Editing a minibinder against a THAP-type domain

The target is a THAP-type domain-containing protein from Bilateria, or possibly one domain of it.

Target sequence: MVKRCAHGVCKSDTRYPERLSGGVVFFPFPKPKTQRERCLQWIKQCGRPHSQLNESNITKHKYVCSKHFMNGKPTPEFPNPVNAVQGPNPAKEKLGGCRKSPKKR

Starting binder: SKSLKELLDEFDDRMYNIIDLNDKAEAMRRLRRLARRYKRLAGDGLRAYIEKNAADMKDMFEDLGLNFERVRRAARQQ

Here is the predicted structure of the unmutated complex.
């Protein structure tokens, strides 16, 4: 069967290899009955309307692709995908090197 | 002007969006209507596609509380 990313408006889909450049892979959702809290966190971060993505429609055929994880996969440090509405933490995007000195005019 | 592959990809995209609906009766109405529409557009190409994927589609529909056989029939005859 086809694997489709459930995250936000992502179009990653195994039917279209051109959308998977850079080695995109797919991770199944945590099981809603045995890993309920993790499952709900993934649903929350995907940022889709609950009428479209919710606990009752999470099956073994639901995925989030690697593009949406801080390290390209779920890890103990970053087990959830980034938020589709807010993206990565904005305060962390511009660390150090590109930032202007705050005291200069 | 759409190829058979393009029509079947459209069918899949729309099917995947419909199967996630919480309202299972509405999902089934939309799925049957989708199958009838794409039977008109793709002819026996749709039927063959559904039969090729029938085991996987049935498994997915059953996980979601949906009736695959009604969609399969709509693609064959309607």
């Amino acid at each position: 069967m086809v694997k489709r990313c459930a995250h936000g408006v992502c179009k990653s889909d195994t039917r279209y290899p051109e959308r998977l450049s850079g080695g995109v892979v797919f991770f199944p959702f945590p099981k809603p009955k045995t890993q309920r809290e993790r499952c709900l966190q993934w649903i929350k971060q995907c940022g889709r309307p609950h009428s479209q993505l919710n606990e009752s429609n999470i099956t073994k055929h639901k995925y989030v692709c690697s593009k949406h994880f801080m390290n390209g996969k779920p890890t103990p440090e970053f087990p959830n995908p980034v938020n589709a509405v807010q993206g990565p933490n904005p305060a962390k995007e511009k660390l150090g090197g590109c930032r202007k000195s705050p005291k200069k005019r | 002007s759409k190829s058979l592959k393009e029509l079947l990809d459209e069918f899949d995209d729309r099917m995947y969006n419909i199967i996630d609906l919480n309202d299972k009766a509405e999902a089934m109405r939309r799925l049957r209507r989708l199958a009838r529409r794409y039977k008109r557009l793709a002819g026996d190409g749709l039927r063959a596609y559904i039969e090729k994927n029938a085991a996987d589609m049935k498994d997915m529909f059953e996980d979601l509380g949906l009736n695959f056989e009604r969609v399969r029939r709509a693609a064959r005859q309607q």

All structures and effects on binding are computed predictions rather than measurements.

Trial 1 makes D13E, Y16Q and D20L in the binder's helix 1. Binder D13 forms a salt bridge with target R15, binder Y16 rests against target M1, V2 and R4, and binder D20 engages target N57 and K62. Predicted affinity is far lower than for the starting design, and no reliable binding arrangement emerges. Losing aromatic packing or a charge pair could be responsible.

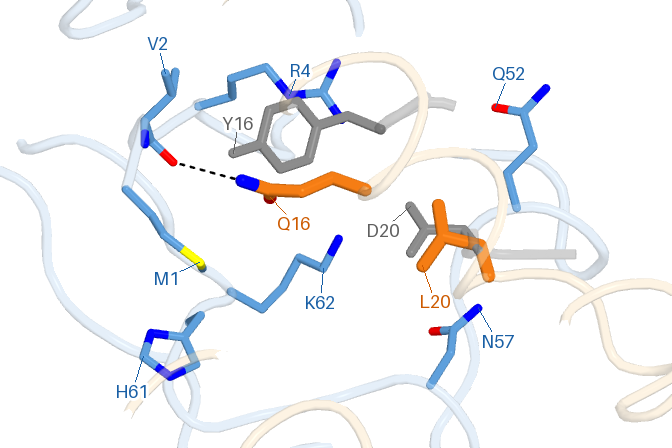
D20L and Y16Q near target M1, V2, R4, N57 and K62, with old side chains gray, new ones orange and target residues blue. These views use one predicted model apiece and draw its polar contacts as dashes; a bond that most other predictions lack is treated as absent in the text.

Trial 2 makes D20T alone, replacing the aspartate that contacts target N57 and pairs with target K62. The edit is predicted to destabilize the complex, and the binder's placement is uncertain. Threonine, like leucine, is uncharged, which suggests that the pairing with lysine matters.

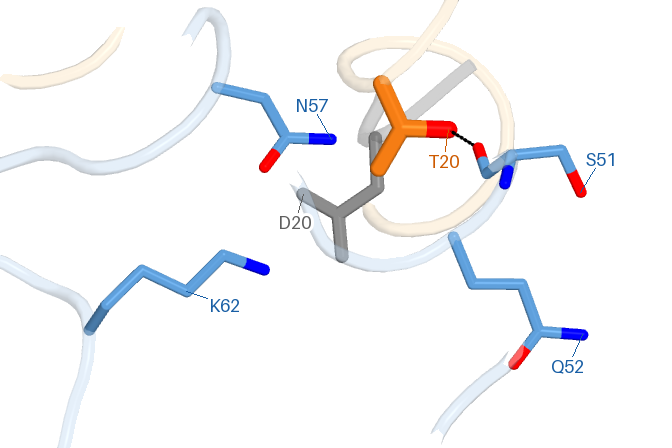
D20T beside target Q52, N57 and K62.

Trial 3 makes D59N in helix 3, where the aspartate forms a salt bridge with target K60 and a hydrogen bond with target H61. Predicted affinity is lower, and the new contacts are unresolved. Asparagine has a similar size and can still hydrogen-bond, so the missing charge is the likely cause.

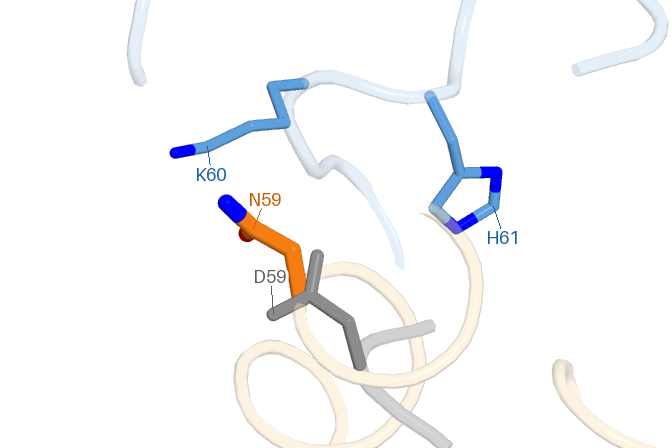
D59N beside target K60 and H61.

Trial 4 combines D9K, N17D and D56W. In helix 1, D9 hydrogen-bonds with target R15 and Y16, and binder N17 with target R4; in helix 3, D56 lies against target M1. The set is predicted to be very harmful, leaving no dependable pose. The new lysine may repel target R15, though any of the edits could contribute.

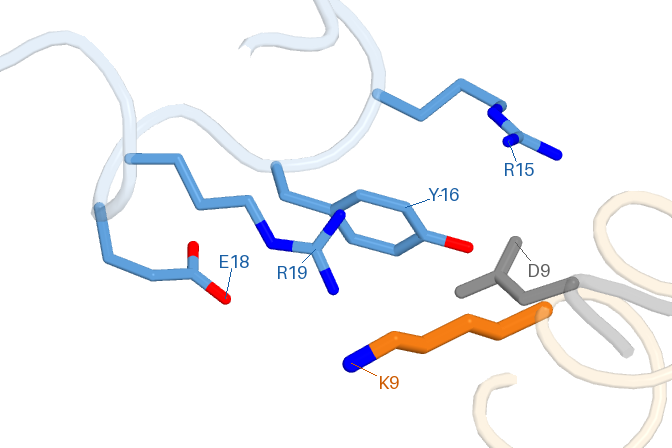
D9K among target R15, Y16, E18 and R19.

Trial 5 makes D63P in helix 3, replacing an aspartate that touches target T59 and pairs with target K60. This is predicted to destabilize the complex, and the binder cannot be placed reliably. Proline removes the charge and may also distort the helix.

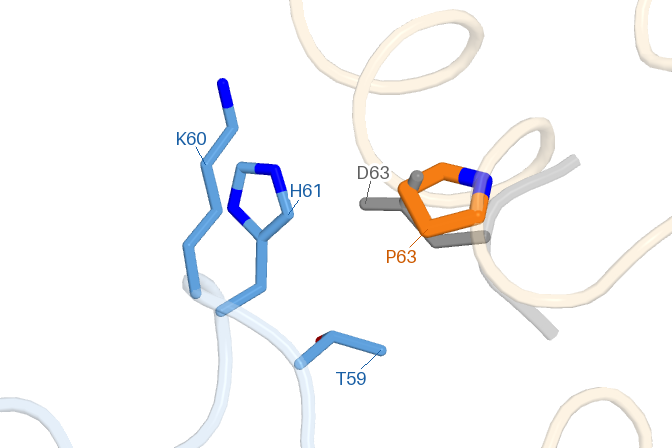
D63P beside target T59, K60 and H61.

Trial 6 combines D13Q, Y16Q and L64H. Binder D13 pairs with target R15 despite the nearby like charge of target D13, binder Y16 covers target M1, V2 and R4, and helix 3's L64 meets target T59. Predicted affinity is lower, with no clear binding geometry. Neutralizing the acid and making the packing residues more polar are both plausible costs.

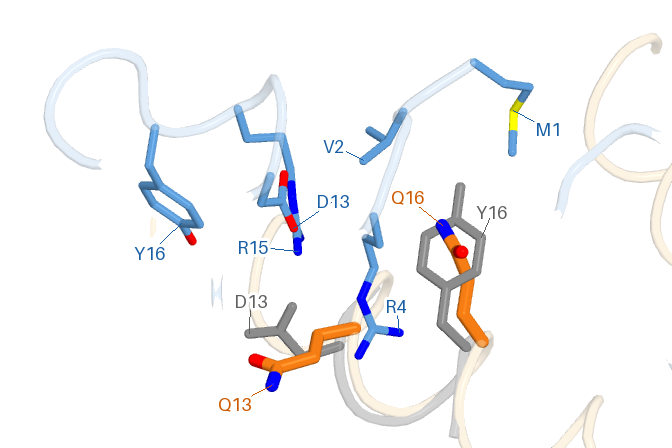
Y16Q and D13Q laid onto the earlier design's pose, near target M1, V2, R4, D13 and R15.

Trial 7 makes D63N, again replacing the partner of target T59 and K60. The edit is predicted to destabilize the complex greatly, and its contacts are uncertain. Together with D63P, it suggests that the charge matters here. The contacts do not explain why asparagine fares worse than proline.

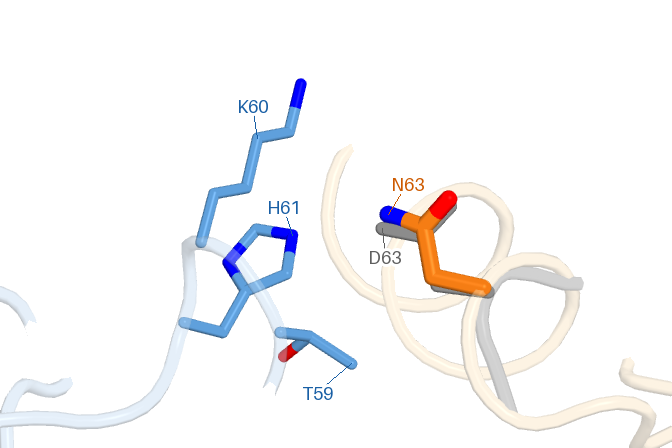
D63N beside target T59, K60 and H61.

Trial 8 makes D12M in helix 1, where the aspartate forms a salt bridge with target R15. Predicted affinity is much higher, and this variant replaces the starting design as the running best. Methionine only grazes target R15, while binder D9 gains a salt bridge to that arginine and stops packing against target Y16. Binder D9, D12 and D13 may have crowded too much negative charge together; methionine also favors helices more than aspartate does.

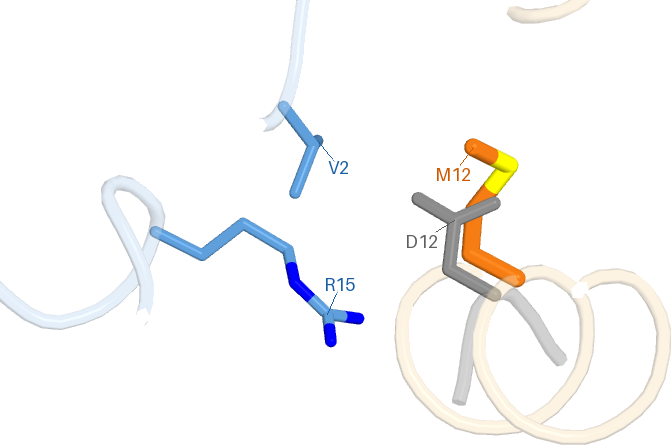
D12M beside target V2 and R15.

Trial 9 adds D13R, Y49K and D56L to the D12M design. Binder D13 pairs with target R15, helix 3's Y49 brushes target V2, and binder D56 touches target M1. Together they are predicted to be very harmful, and no trustworthy pose results. An arginine facing target R15 is a likely liability, though it is not tested alone.

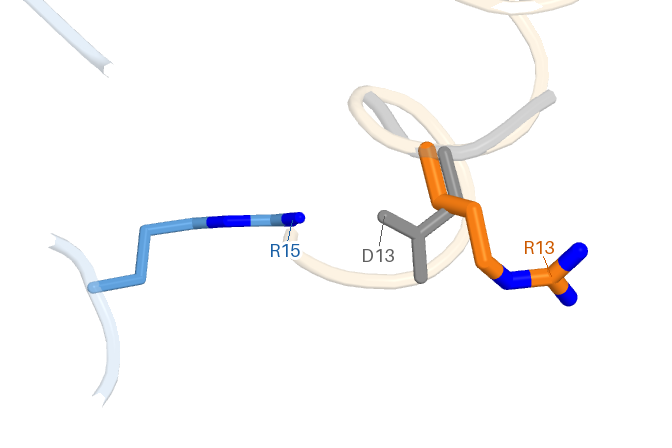
D13R laid onto the earlier design's pose, beside target R15.

Trial 10 combines N22G, L64K and N67S. The binder's loop residue N22 hydrogen-bonds to target S56, its L64 sits against target N57 and T59, and its loop residue N67 has no lasting contact. Predicted affinity is far lower. Glycine loses the loop contact, while lysine keeps touching target T59 and bonds to the backbone of target S56. Despite gains at target R4 and M1, binder D63 lets go of target T59 and K60, and binder D20 loses its backbone hydrogen bond with target N57. The added positive charge may disturb this lysine-bearing patch.

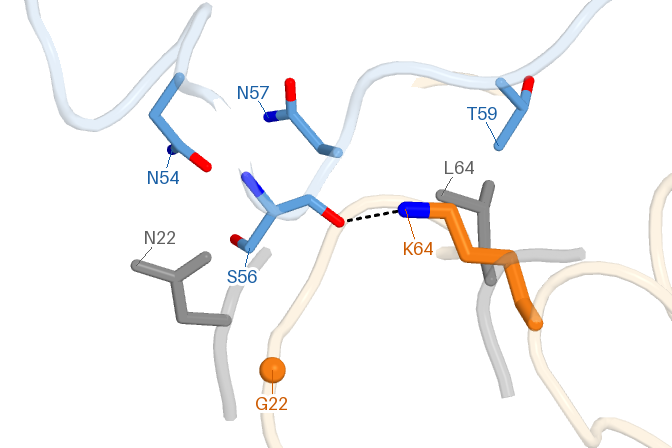
L64K and N22G near target N54, S56, N57 and T59.

Trial 11 makes D13W, D56F and D63Q, replacing aspartates that contact target R15, target M1, and target T59 and K60, respectively. The combination is predicted to destabilize the complex severely, and the binder's position is unresolved. Lost salt bridges are a plausible cause, and the bulky rings may also fit poorly.

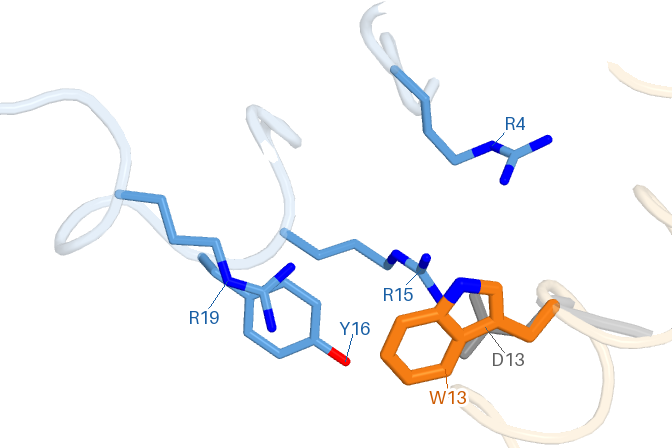
D13W laid onto the earlier design's pose, near target R4, R15, Y16 and R19.

Trial 12 makes N22T in the binder loop that hydrogen-bonds to target S56. The edit is predicted to be harmful. Threonine makes only glancing contact with target N54 and S56, probably because its hydroxyl cannot reach as far as asparagine's amide.

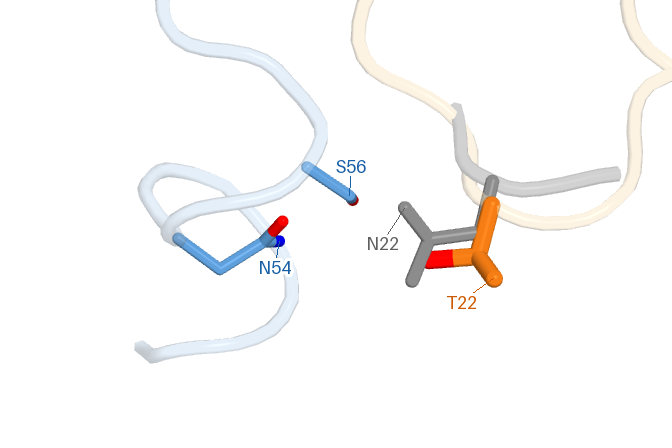
N22T beside target N54 and S56.

Trial 13 combines Y16M, N17D and D56E. In the running best, Y16 lies against target V2 and R4, binder N17 has no persistent contact, and binder D56 touches target M1. These edits are predicted to stabilize the complex, and all join D12M in the running best. Binder M16 rests on target R4, binder D17 and D13 gain salt bridges to it, and binder E56 stays against target M1. Surrounding that arginine with acids and a flexible nonpolar chain probably helps, although no edit can be credited alone. N17D also appears in trial 4, so a losing set need not condemn each member.

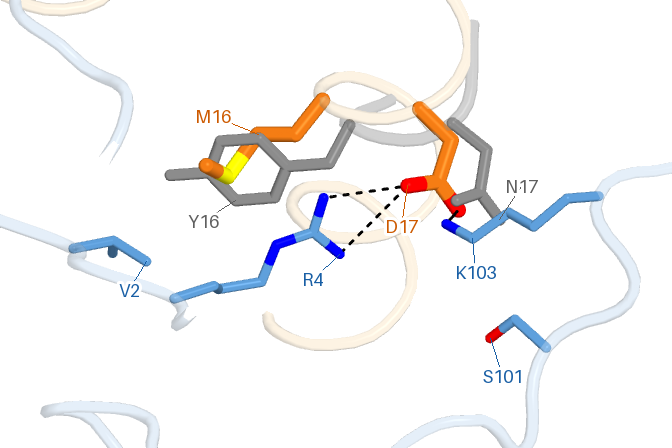
Y16M and N17D near target V2, R4, S101 and K103.

Trial 14 makes L21W at a binder loop position without a steady target partner. Predicted affinity is essentially unchanged, and the edit is not kept. Tryptophan finds no lasting contact either, which probably explains why its bulk makes little difference.

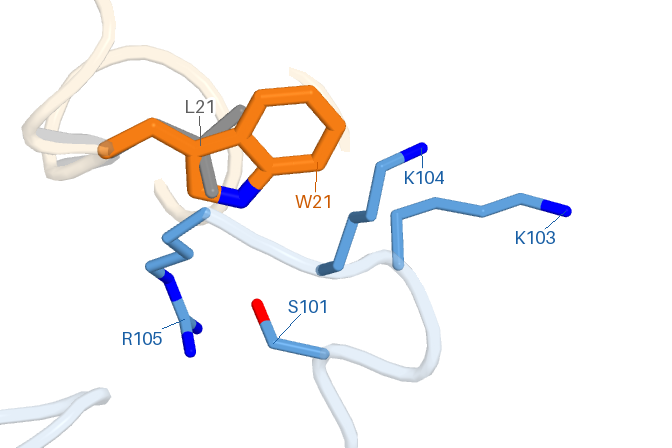
L21W with target S101, K103, K104 and R105.

Trial 15 makes D9T. The aspartate has a salt bridge and a backbone hydrogen bond with target R15, plus a hydrogen bond to target Y16. The edit is predicted to be very harmful. Threonine hardly reaches either residue, and binder D13 loses its salt bridge to target R4. The acid at position 9 seems to anchor helix 1, consistent with the set containing D9K.

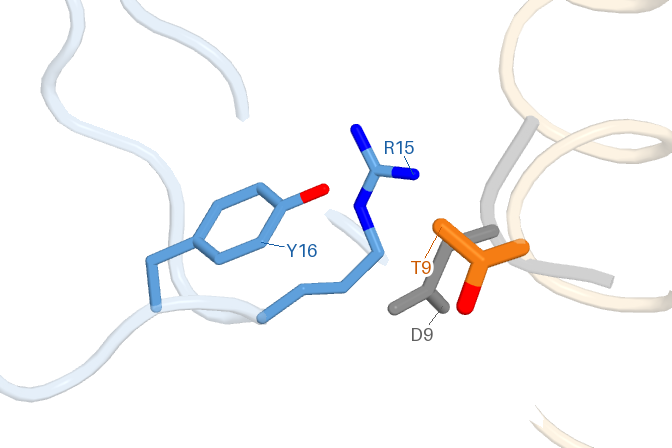
D9T beside target R15 and Y16.

Trial 16 combines M16D, E56M and D59E. Binder M16 leans on target R4, binder E56 on target M1, and binder D59 engages target K60 and H61. Predicted affinity is much lower, with no well-defined pose. Aspartate may sacrifice useful packing at position 16, and glutamate may be too long at 59, but the effects cannot be separated.

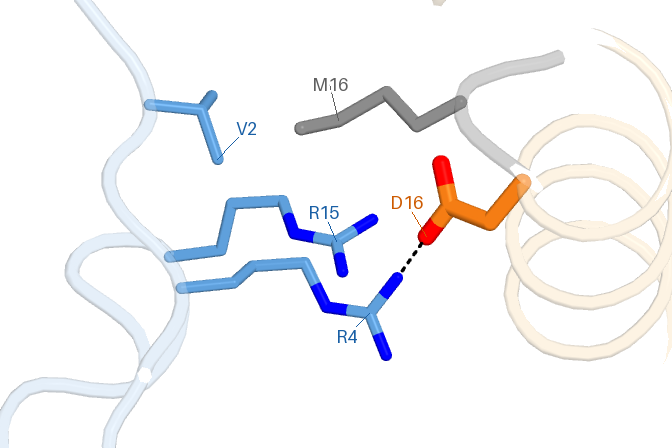
M16D near target V2, R4 and R15.

Trial 17 makes M12E, E56D and Q78N. Binder M12 now nestles against target V2, binder E56 touches target M1, and the binder's terminal Q78 has no regular partner. The set is predicted to destabilize the complex strongly. Binder E12 pairs with target R15 and both touches and hydrogen-bonds to target V2, while binder N53 and M57 join D56 against target M1. However, the salt bridges from binder D17 to target R4 and from binder D63 to target K60 disappear. Restoring an acid at position 12 may shift the binder, trading valuable contacts for less useful ones, though the other edits could share the blame.

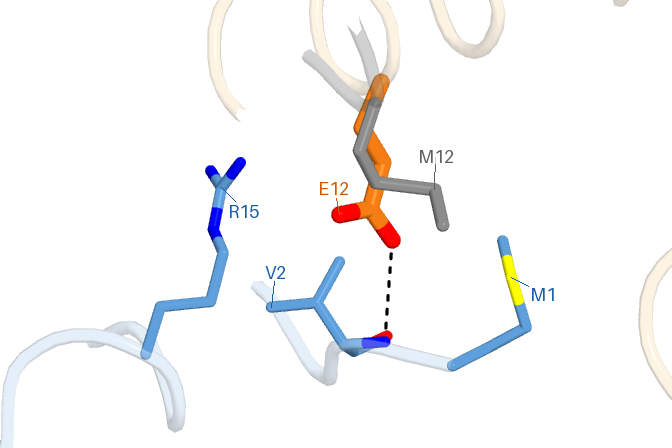
M12E beside target M1, V2 and R15.

The overall best design comes from trial 13 and carries D12M, Y16M, N17D and D56E. Its predicted affinity is far higher than the starting design's, and its interface is modelled with confidence.

Final binder: SKSLKELLDEFMDRMMDIIDLNDKAEAMRRLRRLARRYKRLAGDGLRAYIEKNAAEMKDMFEDLGLNFERVRRAARQQ

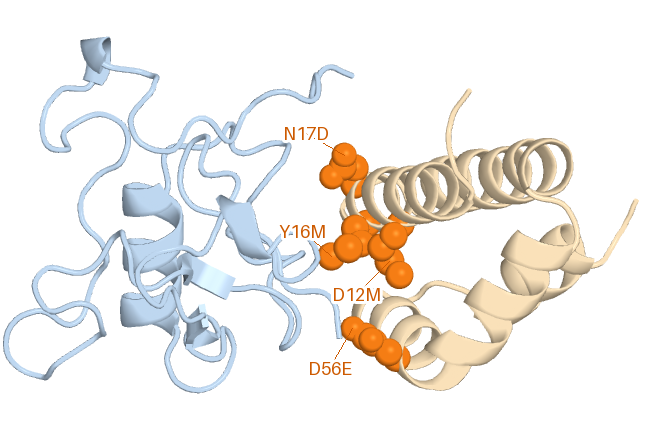
The final complex, with the target pale blue, the binder pale orange and the side chains changed by D12M, Y16M, N17D and D56E as orange spheres.

The predictions favor a binder that offers well-placed acids to this target's positively charged loops. On helix 1, D9, D13 and D17 serve target R15 and R4, and binder D20 serves target K62; on helix 3, D59 and D63 serve target K60. Single edits support the aspartates at binder positions 9, 20, 59 and 63, while the evidence for 13 and 17 comes from combinations. Position 12 is the exception, where methionine near target V2 is favored over an acid, even one that forms a salt bridge.

Around these charges, the predictions favor binder N22 for its hydrogen bond to target S56. With less certainty, they favor packing by binder M16 on target R4, binder E56 on target M1, and binder L64 on target N57 and T59. They argue against neutralizing the key acids or shortening the reach of position 22 and, from combined edits only, against placing positive charges opposite the target's arginines and lysines or bulky rings at binder positions 13 and 56.